Review of nanobody designs against a DUF493 domain protein

The target is a DUF493 domain-containing protein from Cytophagales, and the sequence used may be a single domain of it.

Target: MSDNFEAFKKKLDDQHDWPTDYLFKFIVPKSRETEVCDFLPKQKIKIKESKKGNYVSVSAMIEMNSSEEVMGIYEKAHKIEGLIAL

Starting nanobody: EVQLVESGGGLVQPGGSLRLSCAASGRQLSNYNLGWFRQAPGQEREFVALINWSNGKDDYSDSAKGRFTISRDNAKNTVYLQMNSLKPEDTGVYFCAAVDEELKWAFYWGQGTQVTVSS

The two are predicted to dock like this:
Amino acid sequence: MSDNFEAFKKKLDDQHDWPTDYLFKFIVPKSRETEVCDFLPKQKIKIKESKKGNYVSVSAMIEMNSSEEVMGIYEKAHKIEGLIAL
Amino acid sequence: EVQLVESGGGLVQPGGSLRLSCAASGRQLSNYNLGWFRQAPGQEREFVALINWSNGKDDYSDSAKGRFTISRDNAKNTVYLQMNSLKPEDTGVYFCAAVDEELKWAFYWGQGTQVTVSS
Repeated sequence: MSDNFEAFKKKLDDQHDWPTDYLFKFIVPKSRETEVCDFLPKQKIKIKESKKGNYVSVSAMIEMNSSEEVMGIYEKAHKIEGLIAL
Repeated sequence: EVQLVESGGGLVQPGGSLRLSCAASGRQLSNYNLGWFRQAPGQEREFVALINWSNGKDDYSDSAKGRFTISRDNAKNTVYLQMNSLKPEDTGVYFCAAVDEELKWAFYWGQGTQVTVSS
């Protein structure tokens, strides 16, 4: 576990009063954007494509109950090769 | 704590070149891919290029391949983006970012530098 995991968790707790709506934003390889549905509700996902890009922007506004819950989403997201969380 | 400061943006004619710099300060840069994202007015921030700080492995968006080159100078804690054959479509604010290798999260961002490609 990187030092940034704990720093990120502390930053989340400092900046948010749980529960709250949290905006997830991901840059995802074009062939893999549907994998985000494995851990975020499909009806809350917005996808923006570029004409010539090999990546798409995926966003979702989700109510989160804790920083641990947010971190859990990021842990699942990082398993998608090439994904970048914004 | 990583701080990123971009420079090198400006106005250039189509077909021209610019070199962007991103000065990084902080510890544990070896935990990051550093790179560039851009945002045109009214558009989402889009990926341009990344470079692994430790091993120098790079990756490019399709729109950047063949025209842009990312590089790093570990001694100066600086990442560069050489942009050649610039097109009006490349216009936007270019942000430097530090993306955590493990979390795949763009954990730190610079303030951005404006690039305008116009005749």

The site spans the target's helical residues N4, F5, F8, Y74 and H78, strand residues K25 and Y55, and the C-terminal stretch from I84 to L86. Numbering runs sequentially along each chain and follows no antibody scheme. All structures and effects here are computed, and none is confirmed by experiment. Each design edits the running best, initially the starting nanobody.

1. Per the model, Y to H at position 32, L to Y at 50, A to L at 106 and F to W at 107 together probably impair recognition of the target. Beforehand, Y32 in CDR1 hydrogen-bonds to target N4, and L50 in CDR2 grazes target I84. In CDR3, A106 pairs its backbone with target A85, and F107 rests on target N4, A7 and F8. The variant has no reliable placement, so no single edit can be blamed.

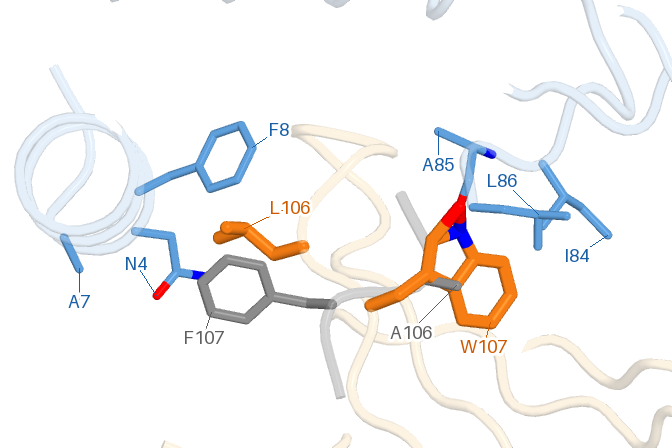
F to W at 107 and A to L at 106 near target N4, F8 and A85, with old side chains gray, new ones orange and target residues blue. These views use one predicted model apiece and draw its polar contacts as dashes; the text goes by what most predictions agree on, which may be fewer bonds.

2. Predicted binding, given Y to F at position 32 alone, drops. The edit removes the hydroxyl, a likely partner in the hydrogen bond to target N4. That bond may help anchor the starting design, though the variant's pose is too uncertain to tell.

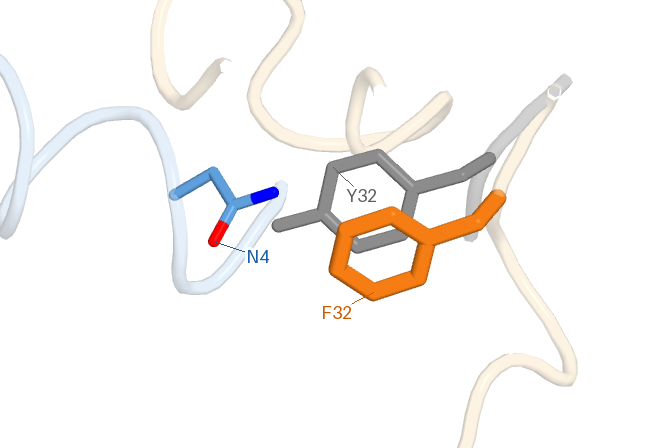
Y to F at 32 beside target N4, with the variant laid onto the earlier pose.

3. What is modeled here is E to D at position 101, and it appears to leave binding unaffected. Neither acid makes a lasting target contact from this CDR3 position, so shortening it plausibly costs nothing. The running best stands.

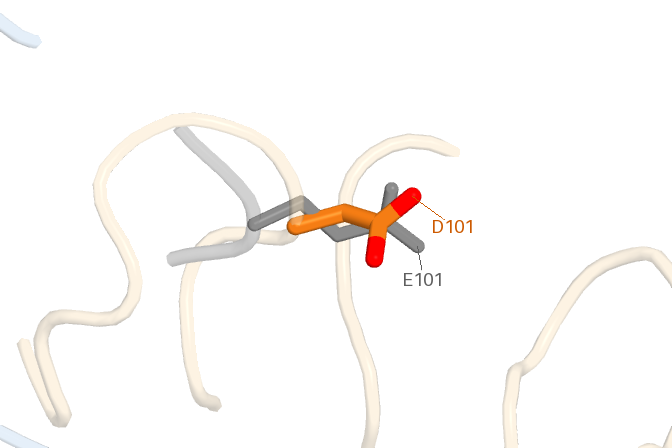
E to D at 101, with no target residue close enough to draw.

4. The model suggests that F to T at position 107 leaves affinity about where it was. The ring's packing on target N4, A7 and F8 gives way to a faint touch on target K11. Binder L103 now reaches target F8 and binder E102 makes a backbone hydrogen bond to target H78, which may compensate. The edit is not kept.

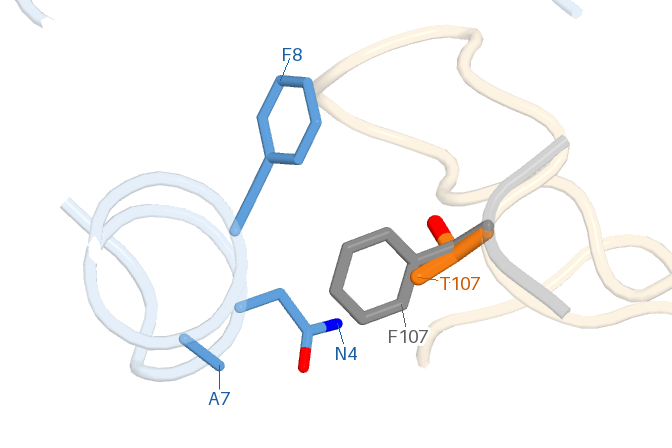
F to T at 107 near target N4, A7 and F8.

5. For the binder carrying K to I at position 104, predicted association is disfavored relative to the running best. In CDR3, K104 lies against target H78 and pairs its backbone with target A85. The variant finds no dependable pose; a branched, nonpolar side chain may fit poorly beside that pairing.

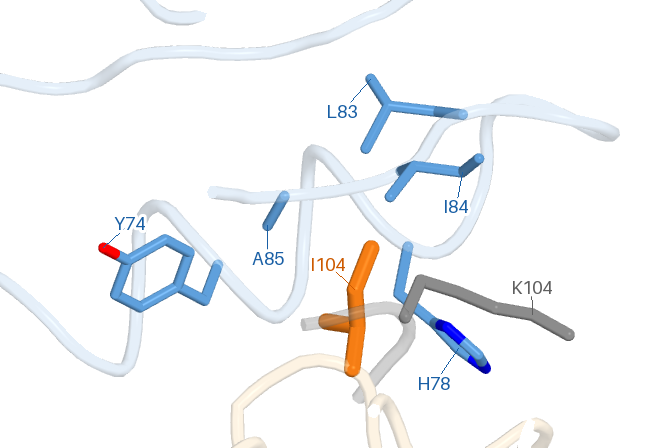
K to I at 104 near target Y74, H78 and A85.

6. L to Q at position 50, D to E at 59, D to G at 100 and A to G at 106: a worse binder in the prediction. Originally, L50 and D59 in CDR2 brush target I84 and Y55 respectively, D100 hydrogen-bonds to target N4, and A106 pairs with target A85. The glycines could loosen CDR3, but the new pose is unresolved and the edits cannot be separated.

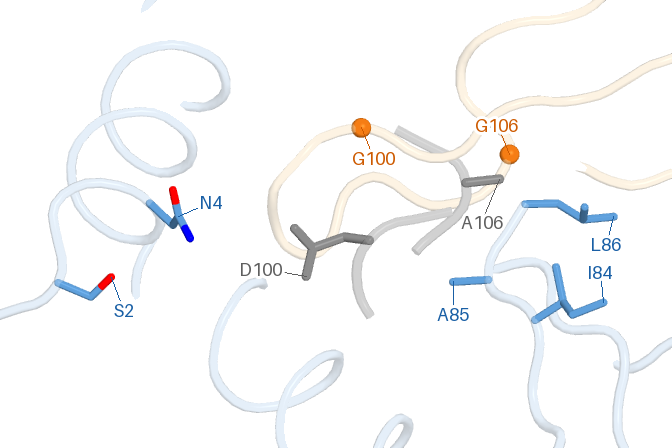
A to G at 106 and D to G at 100 near target N4 and A85.

7. Per the model, L to F at position 50 probably impairs recognition. Leucine only skims target I84, and the phenylalanine variant cannot be placed with confidence. A rigid ring may be too bulky here, but no contacts confirm that.

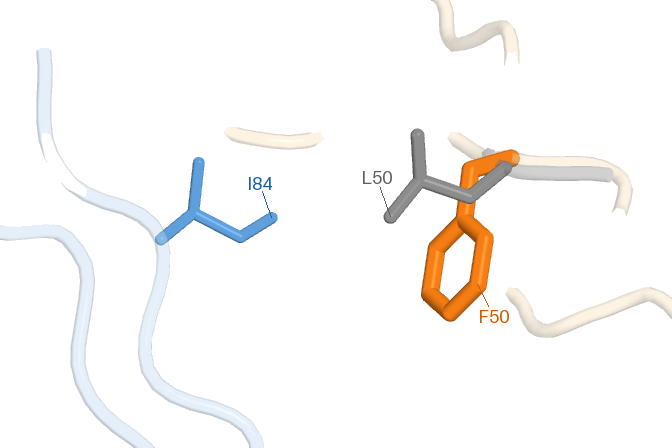
L to F at 50 beside target I84.

8. Computed binding, given K to S at position 104, rises sharply. Serine keeps the backbone pairing with target A85 and hydrogen-bonds to target H78, where lysine only packed. A small polar group seems to suit this spot better than lysine or isoleucine. Binder E102 also gains a backbone hydrogen bond to target H78, and binder F37 and D100 pick up target I27 and F8 respectively, while contacts from binder D62 and F107 are lost. This becomes the running best.

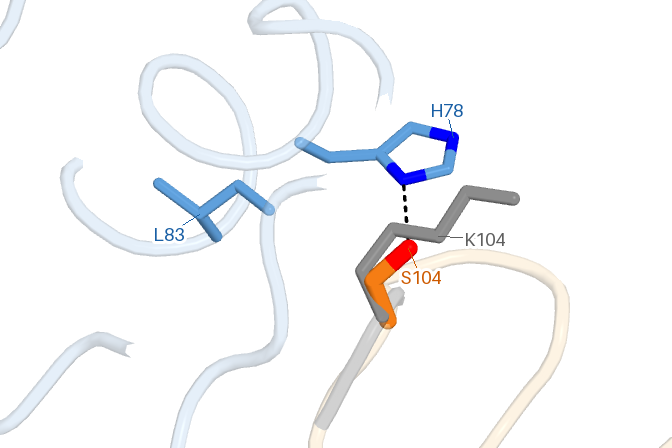
K to S at 104 near target H78 and L83.

9. What is modeled next is Y to S at position 32, L to N at 103, S to R at 104 and F to L at 107, and the set appears to impair binding severely. R104 retains the backbone pairing but loses the hydrogen bond to target H78. N103 gives up leucine's packing on target F5, F8, Y74 and E75, a largely aromatic surface ill suited to an amide. S32 loses its light contact, while L107 still packs on target F8. The changes at 103 and 104 are plausible causes, though neither is isolated.

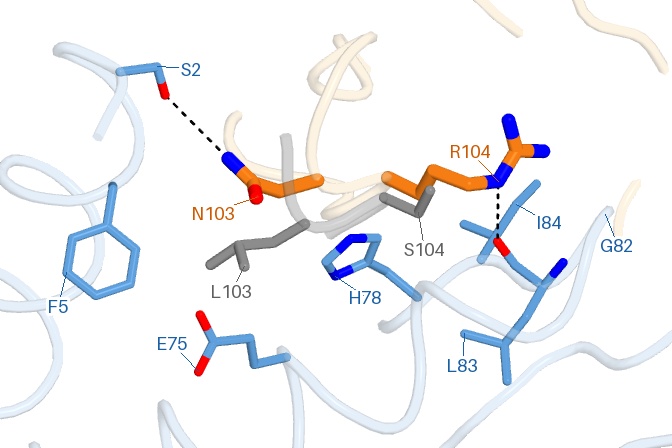
S to R at 104 and L to N at 103 near target F5, E75 and H78.

10. The model suggests that E to D at position 101, E to R at 102, W to R at 105 and A to V at 106 leave affinity higher than before. R105 keeps tryptophan's packing on target F8, Y74 and A85, loses target L12, and adds hydrogen bonds to target Y74 and the L86 backbone. Arginine can lie along rings while its tip donates such bonds. R102 adds a bond to the backbone of target M1, V106 preserves the pairing with target A85, and D101 remains peripheral. Binder D59 also bonds to target Y55. The credit belongs to the set, and all four edits carry forward.

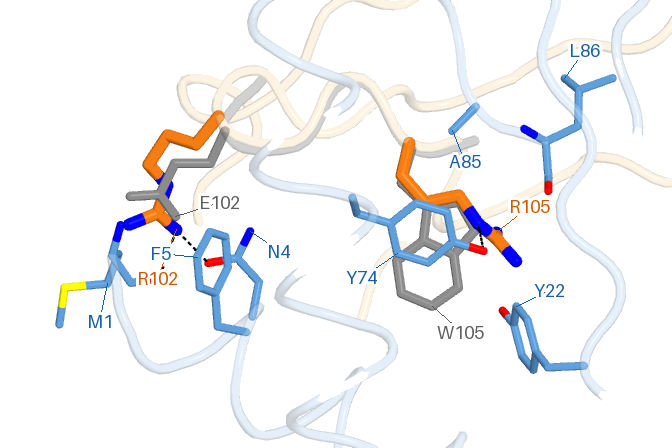
W to R at 105 and E to R at 102 near target M1, F5, Y74 and L86.

11. For the binder carrying N to H at position 31, predicted association is on par with the running best. In CDR1, asparagine grazes target M1 and N4, and histidine grazes only N4. Such marginal contact probably matters little, and N31 stays.

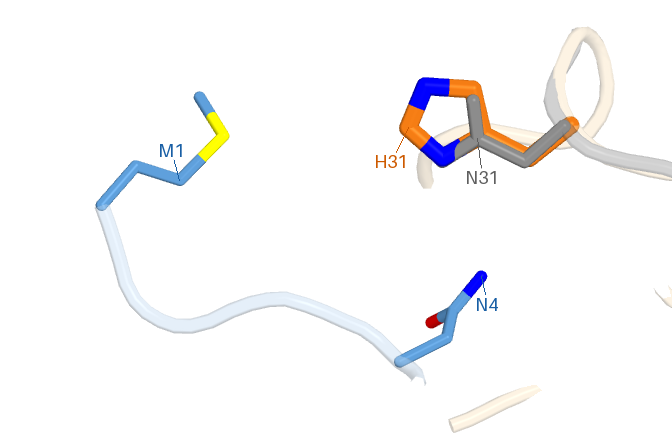
N to H at 31 near target M1 and N4.

12. Y to F at position 32, on the current background: a better predicted binder. Y32 by now barely reaches target N4, whereas F32 packs against it. Binder Y108 gains packing and a hydrogen bond there, and binder R27 a backbone hydrogen bond. The same edit hurt in design 2, so the hydroxyl may be dispensable only once its own bond to N4 is gone. This is the new running best.

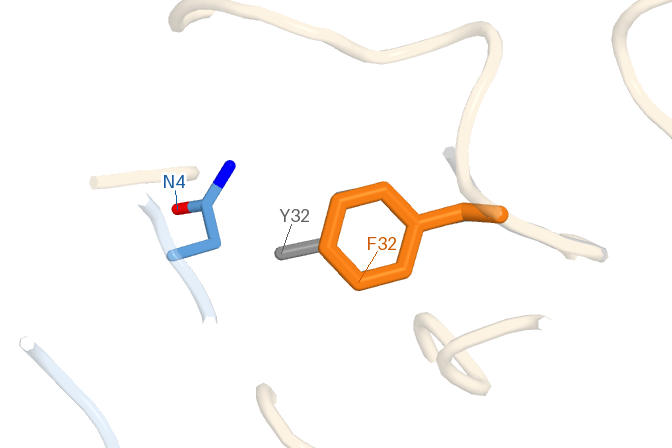
Y to F at 32 beside target N4.

13. Per the model, L to Y at position 103 probably impairs recognition. Both residues pack on target M71, Y74 and E75, but tyrosine trades target F5 for F8. Binder R27 and F32 lose their hold on target N4, and binder R105 its bond to target L86. The larger ring may displace its neighbors, at a cost that new contacts elsewhere do not repay.

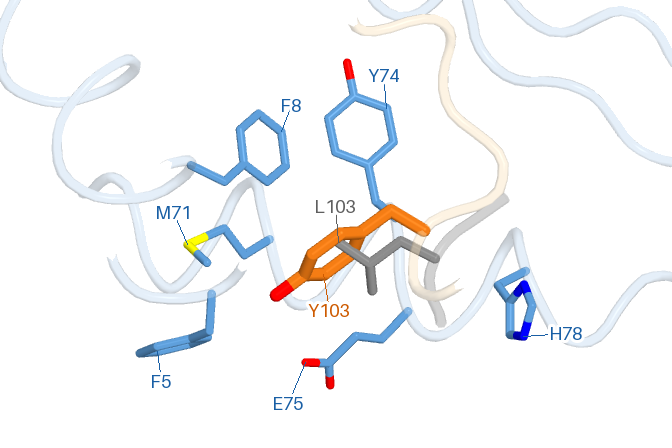
L to Y at 103 among target F5, F8, M71 and Y74.

14. Expected binding, given F to L at position 32, D to E at 59, S to K at 104 and F to G at 107, drops steeply. K104 forfeits the hydrogen bond to target H78, G107 abandons the packing on target N4, F5 and F8, and L32 hardly reaches target N4. E59 keeps the bond to target Y55. Design 8 suggests that restoring lysine accounts for part of the loss.

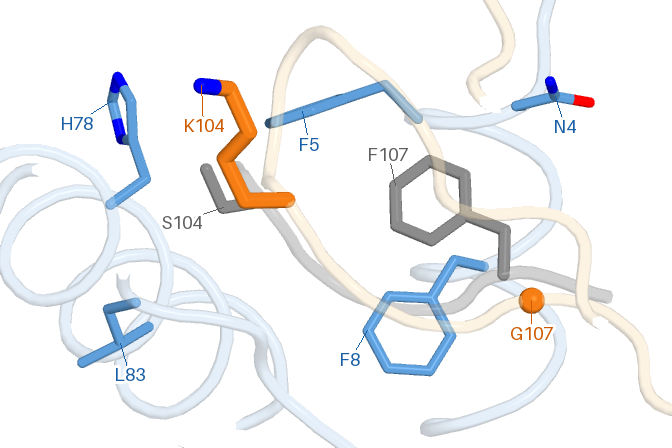
S to K at 104 and F to G at 107 near target N4, F5, F8 and H78.

15. What is modeled here is V to I at position 99, R to K at 102, R to Y at 105 and Y to F at 108, and together they appear to weaken binding greatly. I99 still packs on target I84, but K102 loses its grip on target F5 and H78. Y105 keeps the packing without the hydrogen bonds to target Y74 and L86, and F108 lets go of target N4. Conserving charge or ring shape seems insufficient when polar contacts go, though individual costs are unknown.

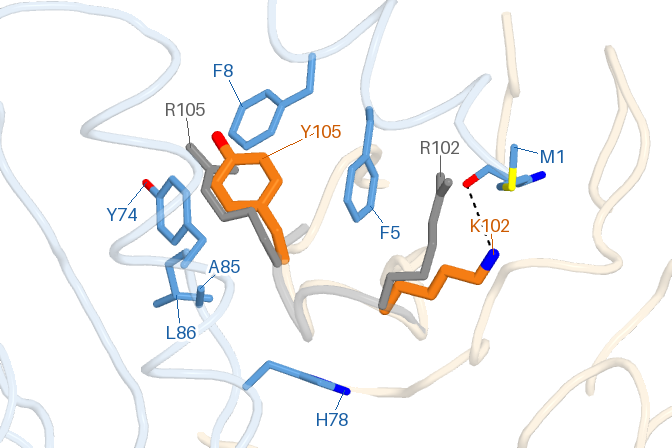
R to Y at 105 and R to K at 102 near target F5, Y74, H78 and L86.

16. The model suggests that R to I at position 27 leaves affinity essentially unchanged. This CDR1 residue's backbone hydrogen bond to target N4 fades to a light touch, so that bond probably contributes little. R27 is retained.

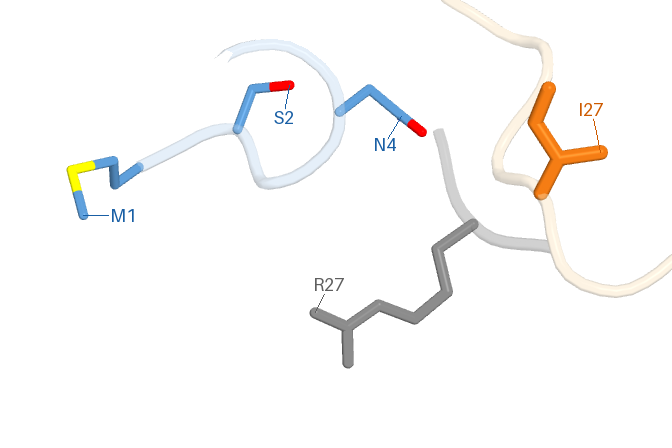
R to I at 27 near target M1, S2 and N4.

17. For the binder carrying L to V at position 103, computed association matches the running best. Valine covers the same target residues, F5, M71, Y74 and E75. Taken with the tyrosine result, this suggests a patch suited to modest aliphatic side chains. L103 stays.

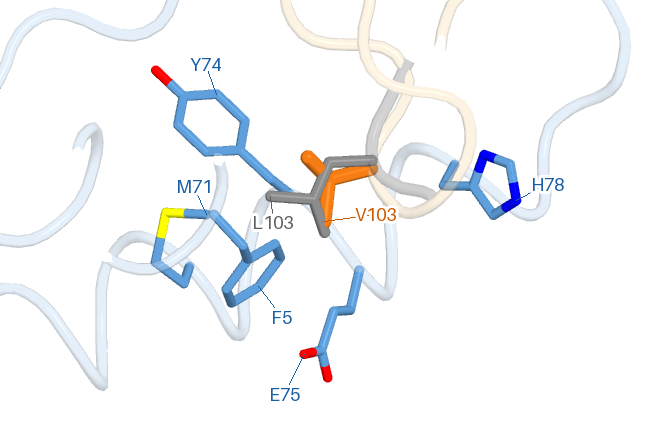
L to V at 103 among target F5, M71, Y74 and E75.

18. Y to R at position 108: a much worse binder by prediction. In CDR3, tyrosine both packs on and hydrogen-bonds to target N4, while arginine makes no stable contact. Binder R27, L103 and R105 also lose contacts with target N4, M71 and Y74 respectively. Since phenylalanine also detached in design 15, the ring and hydroxyl may be needed together.

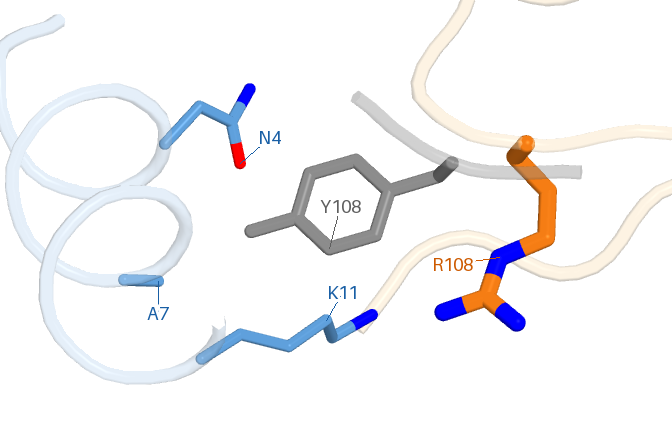
Y to R at 108 near target N4, A7 and K11.

The overall best is design 12, which has a confidently modeled interface and is predicted to bind far better than the start. It carries Y to F at 32, E to D at 101, E to R at 102, K to S at 104, W to R at 105 and A to V at 106.

Final nanobody: EVQLVESGGGLVQPGGSLRLSCAASGRQLSNFNLGWFRQAPGQEREFVALINWSNGKDDYSDSAKGRFTISRDNAKNTVYLQMNSLKPEDTGVYFCAAVDDRLSRVFYWGQGTQVTVSS

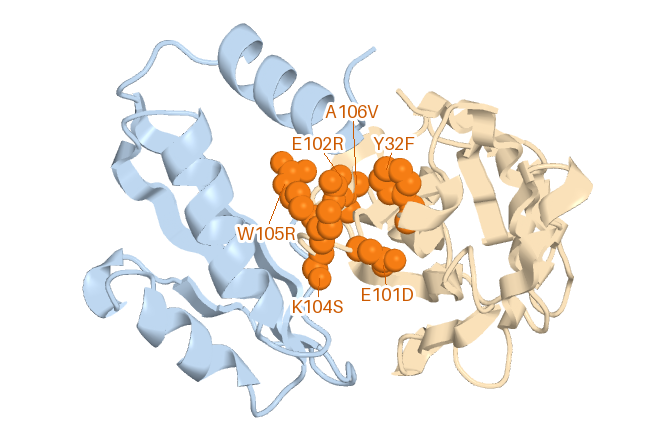
The whole final complex, with the target pale blue, the binder pale orange and side chains that differ from the start as orange spheres.

The predictions favor a CDR3 that pairs backbone to backbone with target A85 through positions 104 and 106. The clearest side-chain preferences are a small polar serine at 104 for target H78, tyrosine at 108 for target N4, and leucine or valine at 103 against target F5, M71 and Y74. Arginines at 102 and 105 combine packing with hydrogen bonds, though they are supported only as part of a set. Phenylalanine at 32 is favored only after the CDR3 changes. Around this core, binder F37, F47 and W109, never edited, cover target Y55, I84 and L86, and binder E44 forms a salt bridge with target K25. Positions 27, 31 and 101 tolerate the edits tried, as does 107 with threonine on the starting background. The predictions argue against aromatic bulk at 50 or 103, long or branched side chains at 104, and arginine at 108.